# Swapping side chains on a minibinder for an Escherichia coli regulator

The target is a helix-turn-helix transcriptional regulator from Escherichia coli, or possibly one domain of it.

Target sequence: GGTADRNRSHWSTSKTPSYTKSVSWQHHQQSVIYNGEIYNQELTEVAELITSPEAIKNNLAVAFLTKIIYQWICLMYADGKKDPQRRQIEKLIATLHASLQQRWSVADMAATIPCSEAWLRRLFLRYTGKTPKEYYLDARLDLALSLLKQQGNSVGEVADTLNFFDSFHFSKAFKHKFGYAPSAVLKNTDQHPTDASPHN

Starting binder: MSLFELGIEYNIAETPIIIGEIVKMAKEAKEKGKSLEEIKKLIAKKMLKDYQTMSDFLEEVKEEQEEEEEEEQ

Here is the predicted structure of the unmutated complex.
Amino acid sequence: GGTADRNRSHWSTSKTPSYTKSVSWQHHQQSVIYNGEIYNQELTEVAELITSPEAIKNNLAVAFLTKIIYQWICLMYADGKKDPQRRQIEKLIATLHASLQQRWSVADMAATIPCSEAWLRRLFLRYTGKTPKEYYLDARLDLALSLLKQQGNSVGEVADTLNFFDSFHFSKAFKHKFGYAPSAVLKNTDQHPTDASPHN
Amino acid sequence: MSLFELGIEYNIAETPIIIGEIVKMAKEAKEKGKSLEEIKKLIAKKMLKDYQTMSDFLEEVKEEQEEEEEEEQ
Repeated sequence: GGTADRNRSHWSTSKTPSYTKSVSWQHHQQSVIYNGEIYNQELTEVAELITSPEAIKNNLAVAFLTKIIYQWICLMYADGKKDPQRRQIEKLIATLHASLQQRWSVADMAATIPCSEAWLRRLFLRYTGKTPKEYYLDARLDLALSLLKQQGNSVGEVADTLNFFDSFHFSKAFKHKFGYAPSAVLKNTDQHPTDASPHN
Repeated sequence: MSLFELGIEYNIAETPIIIGEIVKMAKEAKEKGKSLEEIKKLIAKKMLKDYQTMSDFLEEVKEEQEEEEEEEQ
């Protein structure tokens, strides 16, 4: 916080909201920042009160600013609950599925939004129930099953195409997800066993 | 502690400073003869800038929480 020439009053060092006690709640509707009409009306009242020569009206302006700032914070977190974060995640997920053959780190995914990796992990858990790493692995394994059912792709070729470390690690992850080895798909091209249910 | 709770603590610490800056700015603008509409726009602009500052702070806290979670695993 600032220290120098701005120190006209000592309230800037106090954490107590003493001026908010008498303020009545009158406008508690929608998003303050993104609803210009409501925000504009409250800011007009604040501007009138701040510029008044009466100290009582200046104190009321402080109370209104306090309300607006806290309302703004609450609405910011509530707007995160609507759909902007879901839209961000859906957009990233679409990009991932369009380019599953590209190597994706969690850092690469986070940079696309952009956001921190910690925030990305929270978003993925909230909207998919999986971490970004788990989601990406599952998506690659679903594509791997499709590739193995089509044409004469070898297990090694599919593992390489989807950037697995080697065919051994690919086969282990594949078997863990589907319950059978990738080579079993090559021997049996029937795509209607019980494996339709595991790729949730 | 959740990111929402940390955001509340940040606002409690910074809100008196932000309000003081807004009051000072608005009174100086009135002394310079600015209209009420101009003062309202200055207040709105200041508040949008402070929003960006809080968003940056919350991002730093999210990064710290991720590092702690990784160490616990």

All structures and binding effects described here, however plausible, are computed predictions and have not been measured.

## Round 1: I19V+L48E

Binder Ile19, on helix 1, rests against target Val62, Leu65, Thr66 and Ile69, while binder Leu48, on helix 2, just grazes target Ile33. Relative to the starting design, I19V+L48E is predicted to favor complex formation. This variant becomes the reference, the best design so far, on which further swaps are made.

The binder settles differently, with Val19 keeping target Val62 and Leu65, and Glu48 reaching target His28 and Val32. A polar side chain may suit that target loop better than leucine, but neither swap can be credited alone.

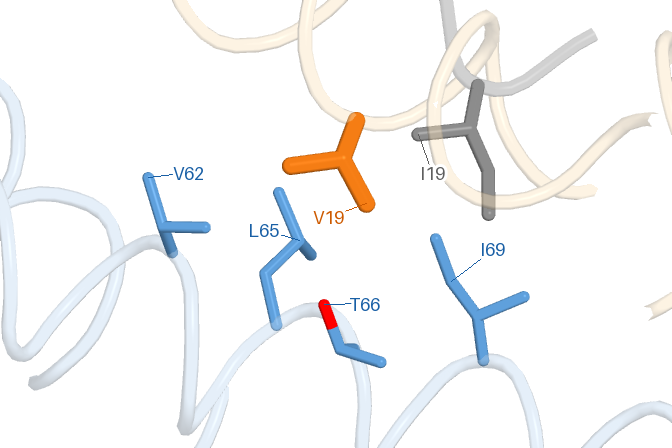
I19V with target Val62, Leu65, Thr66 and Ile69, showing the old side chain in gray, the new one in orange and target residues in blue. In every panel, a dashed line is a polar contact in that particular model; the discussion ignores those that don't recur across predictions.

## Round 2: D50I

Binder Asp50, on helix 2, has no lasting contact with the target. Bearing D50I, the binder is predicted to bind far more strongly, and the swap is carried forward.

The new isoleucine only brushes target Trp72, but the binder repositions. Its Phe4 meets target Gly80, its Ile8 meets target Ile73, and its Glu5 forms a salt bridge with target Lys81. Burying a carboxylate beside a nonpolar ring is costly, so removing the charge may let the helices seat better.

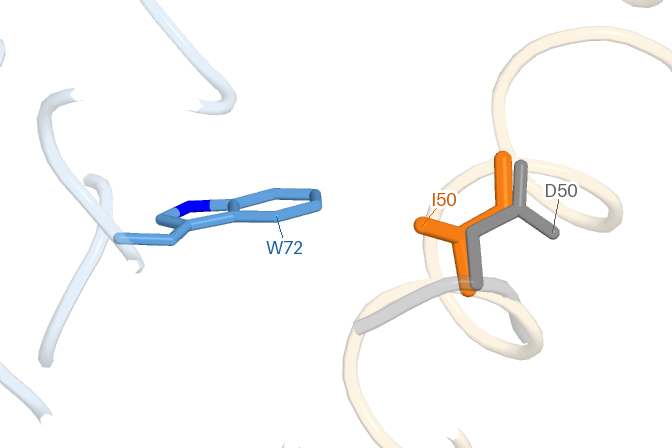
D50I beside target Trp72, with the old binder superimposed on the new pose.

## Round 3: I17Y

On helix 1, binder Ile17 has no regular partner on the target. The I17Y variant comes out at about parity in predicted affinity, so the reference stays.

Tyrosine finds no partner either, and binder Lys27 loses its packing against target Asn58. Position 17 probably lies far enough outside the interface to accommodate a ring.

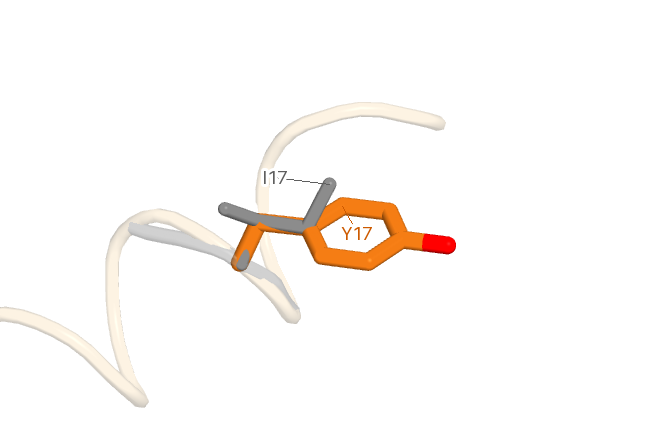
I17Y, with the old binder overlaid on the new pose and no target residue near enough to draw.

## Round 4: Q52M

Binder Gln52, on helix 2, makes no consistent target contact in this reference. When Q52M is modeled, the complex is greatly destabilized, and the swap is dropped.

Methionine does not engage the target either. The binder moves, parting its Thr15 from target Thr66 and its Met54 from target Ile69 and Ile73. This position may prefer a polar side chain, though its own contacts do not explain the loss.

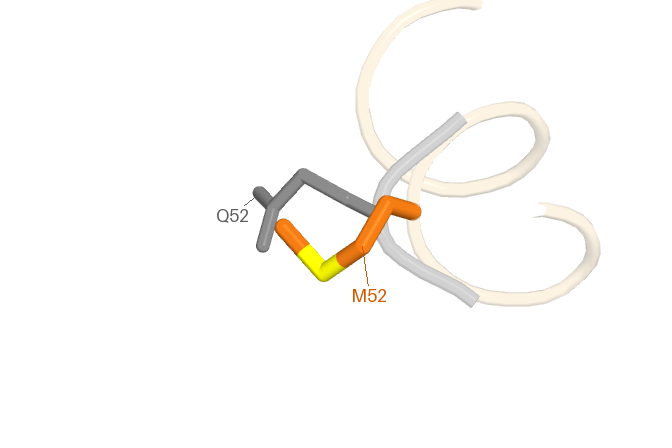
Q52M, with the old binder overlaid on the new pose and no target residue within drawing range.

## Round 5: K49E

Binder Lys49, also on helix 2, holds no steady contact with the target. With K49E introduced, predicted affinity falls sharply, so the reference keeps its lysine.

Glu49 gains no partner, and the start of helix 1 loses the contacts with target Ile73, Gly80 and Lys81 that appeared in round 2. Reversing a charge next to binder Glu48 may upset the local electrostatics, although no direct contact shows this.

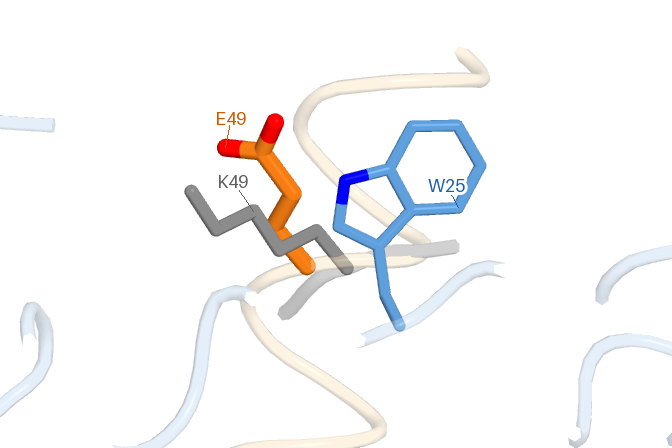
K49E and target Trp25, with the old binder superimposed on the new pose.

## Round 6: S55A

Binder Ser55, on helix 2, makes only glancing contact with target Met76. With S55A, the binder's predicted hold on the target loosens greatly, and the swap is discarded.

Alanine loses that contact, and in the altered pose binder Phe4, Glu5 and Ile8 separate from target Gly80, Lys81 and Tyr77, respectively. The hydroxyl may help to set the binding geometry, but so faint a contact does not account for so large an effect.

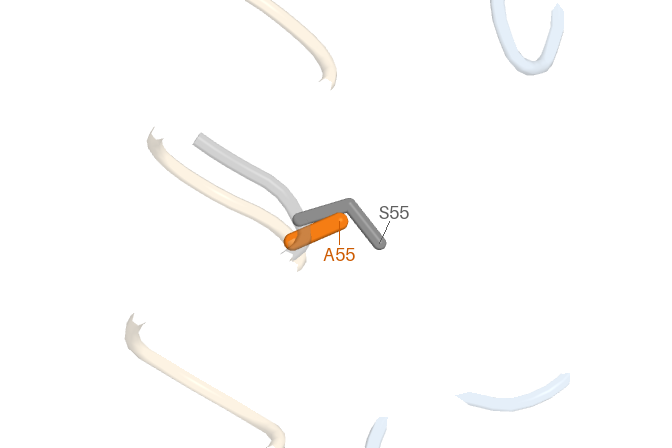
S55A, with the old binder overlaid on the new pose and no target residue close enough to show.

## Round 7: E69W

Binder Glu69 lies near the end of helix 2, without a stable target contact. Relative to the reference, E69W seems to leave predicted complex formation essentially unaffected, and it is not adopted.

Tryptophan also stays unengaged. A large hydrophobic side chain presumably adds little unless it has a surface to lie against.

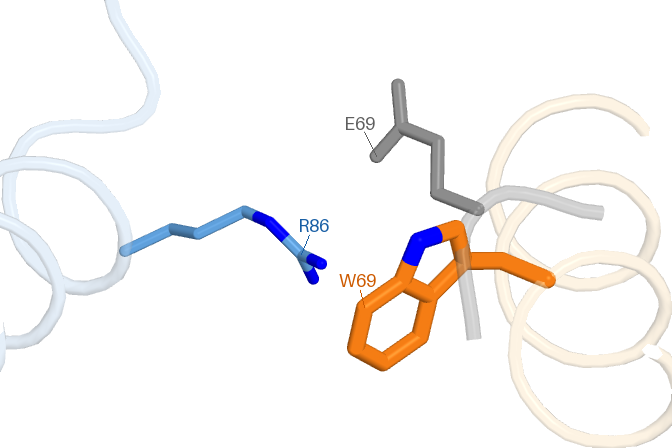
E69W with target Arg86.

## Round 8: F4H

Binder Phe4, at the start of helix 1, lies against target Tyr77 and Gly80. Bearing F4H, the binder is expected to bind with about unchanged strength, and the reference stands.

His4 retains only target Gly80. As the binder adjusts, its Ile8 gains target Met76 and its Ile50 settles against target Trp72, while its Lys27 loses packing with target Asn58. These gains and losses may roughly cancel.

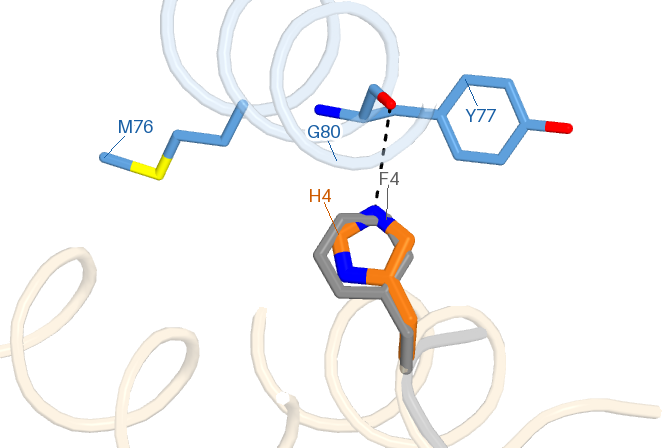
F4H with target Met76, Tyr77 and Gly80, the old binder overlaid on the new pose.

## Round 9: A44M

Binder Ala44, on helix 2, sits against target Leu43. The A44M variant shows a large loss of predicted affinity and is set aside.

Methionine still touches target Leu43, but the binder is displaced, and helix 1 gives up contacts with target Ile73, Gly80 and Lys81. The likely reason is crowding: a long side chain in a space suited to a methyl group can lever distant parts of an interface apart.

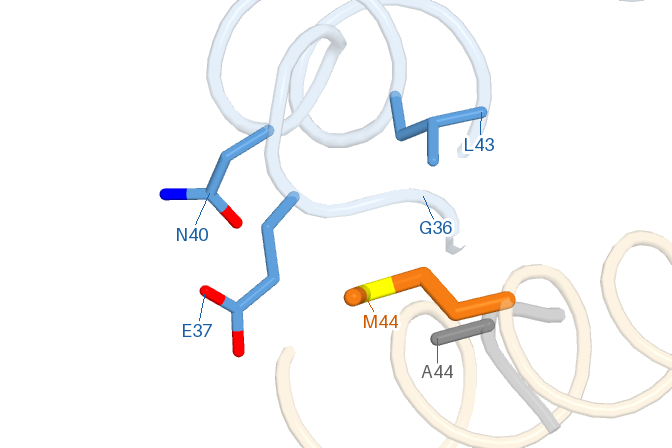
A44M among target Gly36, Glu37, Asn40 and Leu43, with the old binder superimposed on the new pose.

## Round 10: I8L+E69P

Binder Ile8, on helix 1, nestles against target Ile73 and Tyr77, whereas binder Glu69 has no steady partner. When I8L+E69P is modeled, the complex is destabilized, and neither swap is kept.

The pose changes, and neither new residue holds a target contact. Leucine branches farther from the backbone than isoleucine and may fit this patch poorly. Proline could also disturb the end of helix 2, so the cause remains unresolved.

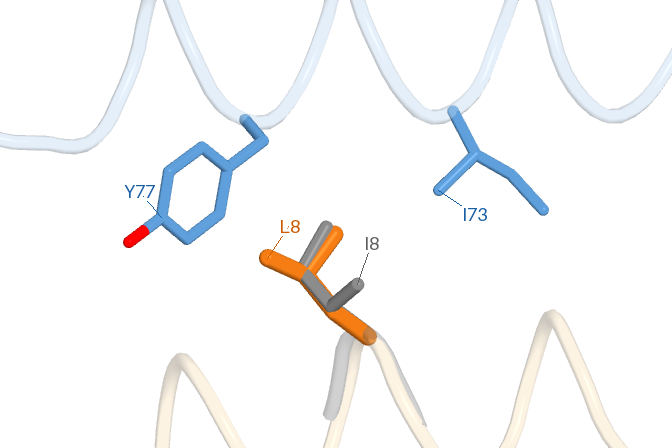
I8L with target Ile73 and Tyr77, the old binder overlaid on the new pose.

## Round 11: T15S+E31K

On helix 1, binder Thr15 touches target Thr66, Ile69 and Tyr70, while binder Glu31 makes no lasting contact. With T15S+E31K introduced, computed affinity falls steeply, and the reference is retained.

Ser15 merely skims target Ile69. The repositioned binder picks up contacts elsewhere with target Tyr34, Tyr70 and Tyr77, but loses those gained in round 2 by its Phe4, Glu5 and Ile8. Threonine's methyl group may be important packing material, although the charge reversal at position 31 could contribute too.

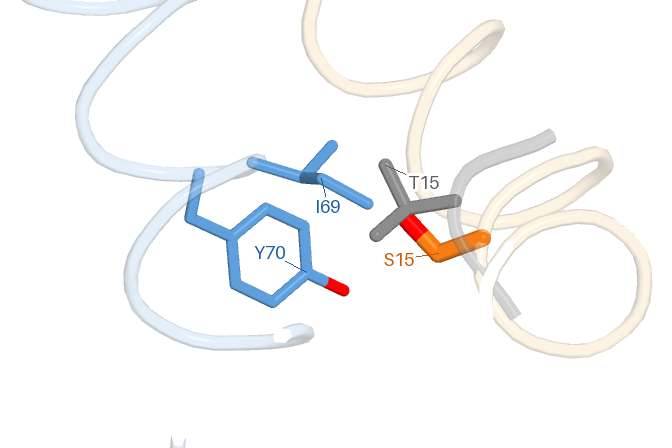
T15S beside target Ile69 and Tyr70, with the old binder superimposed on the new pose.

## Round 12: E14Q

Binder Glu14, on helix 1, has no consistent target partner. With E14Q, the predicted hold on the target tightens, and this variant becomes the reference.

In the new pose Gln14 lies against target Tyr19. Binder Tyr10 also meets target Thr16 and Pro17, hydrogen bonding to the proline's backbone. Glutamine is nearly the same shape as glutamate but neutral, so it probably lets this target loop approach without the cost of stripping water from a charge. Binder Lys27 gives up its packing against target Asn58.

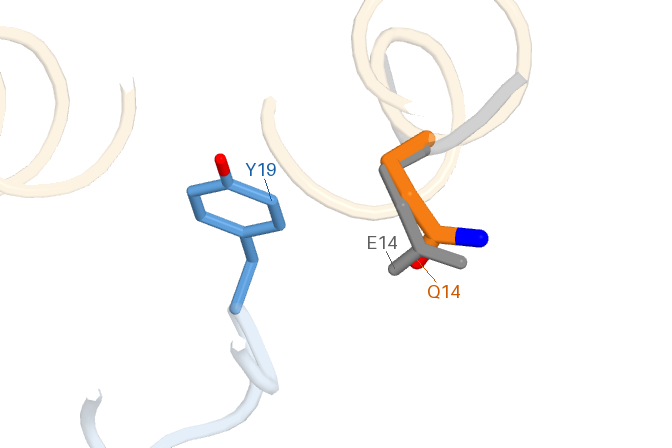
E14Q beside target Tyr19, with the old binder overlaid on the new pose.

## Round 13: A44L

In the updated reference, binder Ala44 lightly touches target Tyr34 and Leu43. Relative to that reference, A44L is predicted to strongly disfavor complex formation, so alanine stays.

Leucine presses against target Gly36 and Leu43, and the binder moves. Its Val19 gains target Thr66, but its Tyr10 loses target Thr16 and Pro17, hydrogen bond included. Together with A44M, this suggests that position 44 has little room, and that added local contact can cost packing elsewhere.

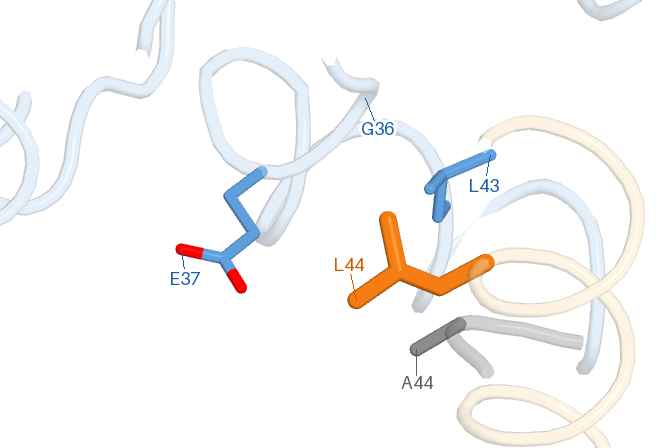
A44L among target Gly36, Glu37 and Leu43.

## Round 14: K49T

Binder Lys49 still lacks a steady target contact. Bearing K49T, the binder is predicted to bind about as strongly as before, and the swap is not carried forward.

Threonine is likewise unengaged. Binder Phe4 gains target Lys81, while binder Gln52 loses target Gln30. The positive charge thus appears dispensable, which points to the added negative charge as the trouble in K49E, though the two swaps were made on different references.

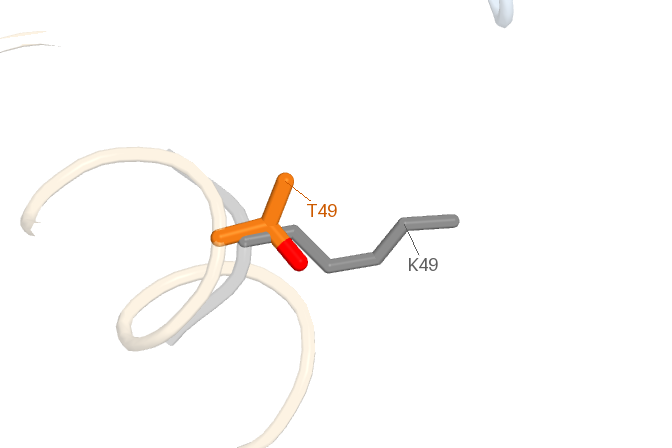
K49T, with no target residue near enough to draw.

## Round 15: I12Q+Q52S

Binder Ile12, on helix 1, contacts target Ile73, and binder Gln52 now lies against target His27 and Gln30. The I12Q+Q52S variant suffers a large loss of predicted affinity and is dropped.

Gln12 meets target Tyr70 instead, and Ser52 has no partner. As the binder moves, its Gln14 and Ile18 leave target Tyr19, and its Tyr10 loses the hydrogen bond to target Pro17. Making a hydrophobic contact polar and shortening a side chain that reaches a loop could each hurt, and this round cannot separate them.

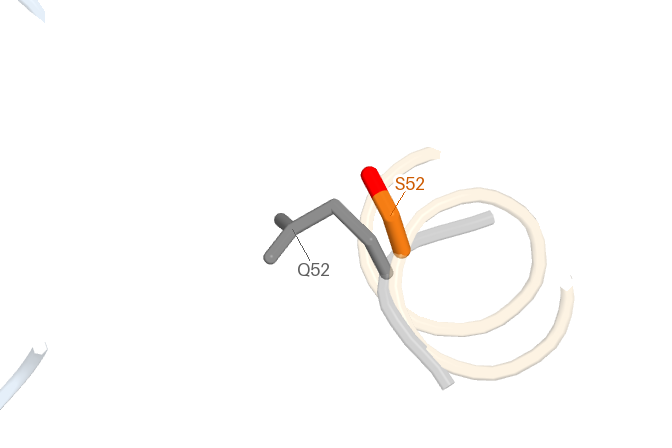
Q52S, with the old binder overlaid on the new pose and no target residue within drawing range.

## Round 16: L36A+E64Q

Toward opposite ends of helix 2, binder Leu36 rests on target Ala47 and Glu48, and binder Glu64 grazes target Trp11. When L36A+E64Q is modeled, the complex is about as stable as before, and the reference is unchanged.

Ala36 only brushes target Ala47, and Gln64 holds no contact. Meanwhile binder Val19, Thr53 and Glu59 gain target Thr66, Trp25 and His28, respectively. Either the lost contacts matter little or the new ones compensate.

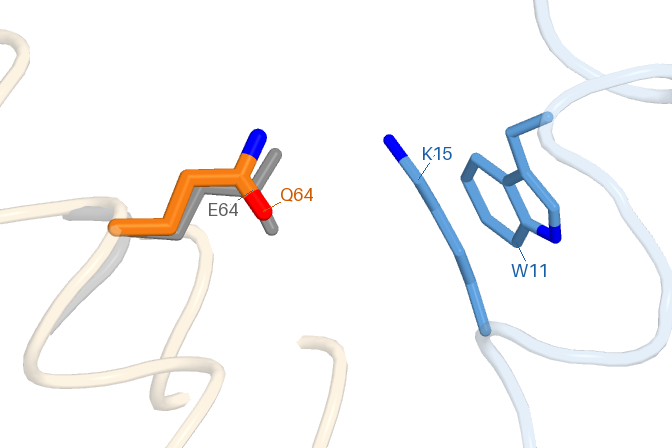
E64Q with target Trp11 and Lys15.

## Round 17: Y51F+F57E

On helix 2, binder Tyr51 sits among target Val32, Tyr34, Trp72 and Met76, and binder Phe57 lies against target Trp11 and Pro17. With Y51F+F57E introduced, predicted affinity falls, and both swaps are discarded.

Phe51 touches target Ile69 and Trp72, while Glu57 finds no partner. In the shifted complex, binder Met47 gains target Ile69, but binder Tyr10 leaves target Thr16 and Pro17. Replacing an aromatic ring with a charge plausibly releases that loop, though the missing hydroxyl at position 51 may also matter.

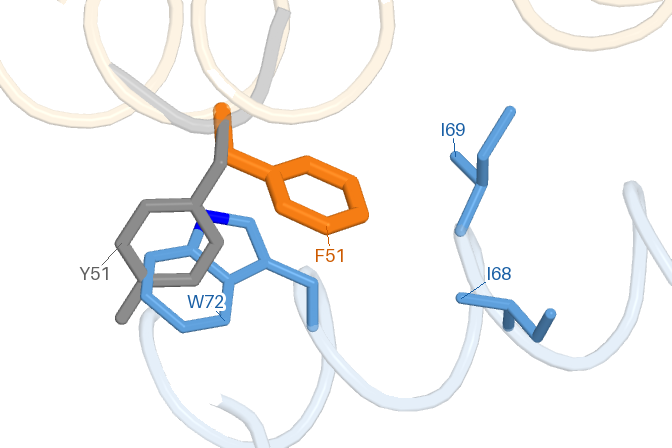
Y51F with target Ile68, Ile69 and Trp72, the old binder superimposed on the new pose.

## Round 18: L58V

Binder Leu58, on helix 2, leans on target Met76. With L58V, the predicted hold on the target is essentially unchanged, and the reference keeps leucine.

Valine still reaches target Met76, and binder Ile8 trades target Ile73 for that same methionine. A smaller hydrophobic side chain appears sufficient here.

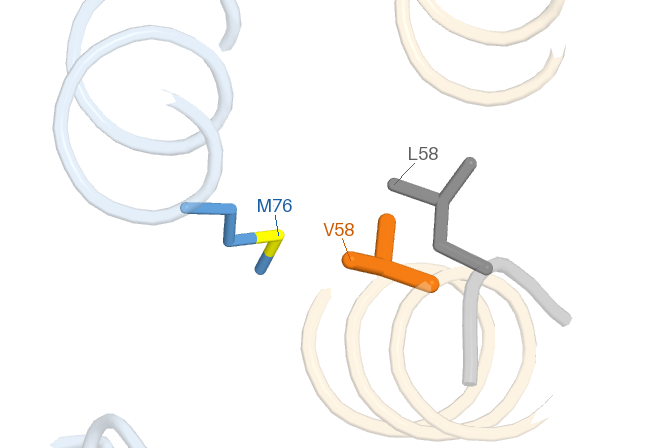
L58V beside target Met76.

## The final design

The best design overall is the reference from round 12, which carries I19V+L48E+D50I+E14Q. It is predicted to bind far better than the starting design, and its interface is modeled with confidence.

Final binder: MSLFELGIEYNIAQTPIIVGEIVKMAKEAKEKGKSLEEIKKLIAKKMEKIYQTMSDFLEEVKEEQEEEEEEEQ

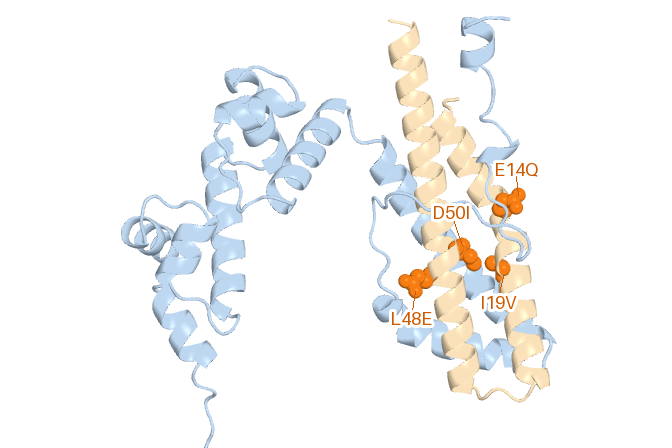
The whole final complex, with the target in pale blue, the binder in pale orange and side chains that differ from the start as orange spheres.

## What this target wants from a binder

The predictions favor a largely nonpolar face laid along the target helix that carries Leu65, Ile69, Trp72, Ile73, Met76 and Tyr77. Binder Phe4, Ile8, Ile12, Thr15, Ile18 and Val19 supply it from helix 1, and Met47, Ile50, Tyr51, Met54 and Leu58 from helix 2. Polar links flank this core, including salt bridges from binder Glu5 and Glu66 to target Lys81 and Arg87, and hydrogen bonds from binder Lys40 to target Asn40 and Thr44, although those binder residues were never swapped.

The clearest predicted gains come from replacing acidic side chains near target Trp72 and Tyr19, with a hydrophobic residue at binder position 50 and a neutral amide at 14. The favored model also holds the target loop around Trp11 and Pro17 with the aromatic rings of binder Tyr10 and Phe57.

The predictions favor keeping binder position 44 small, retaining Gln52 and Ser55, and avoiding glutamate at 49, so a residue with few contacts is not necessarily free to change. They also lean toward preserving binder Ile8, Ile12, Thr15, Tyr51 and Phe57, with less certainty because those were changed only in paired swaps. Binder positions 4, 36, 58 and 64 tolerate the swaps tried, while aromatic rings at 17 and 69, which find no target partner, bring no predicted benefit.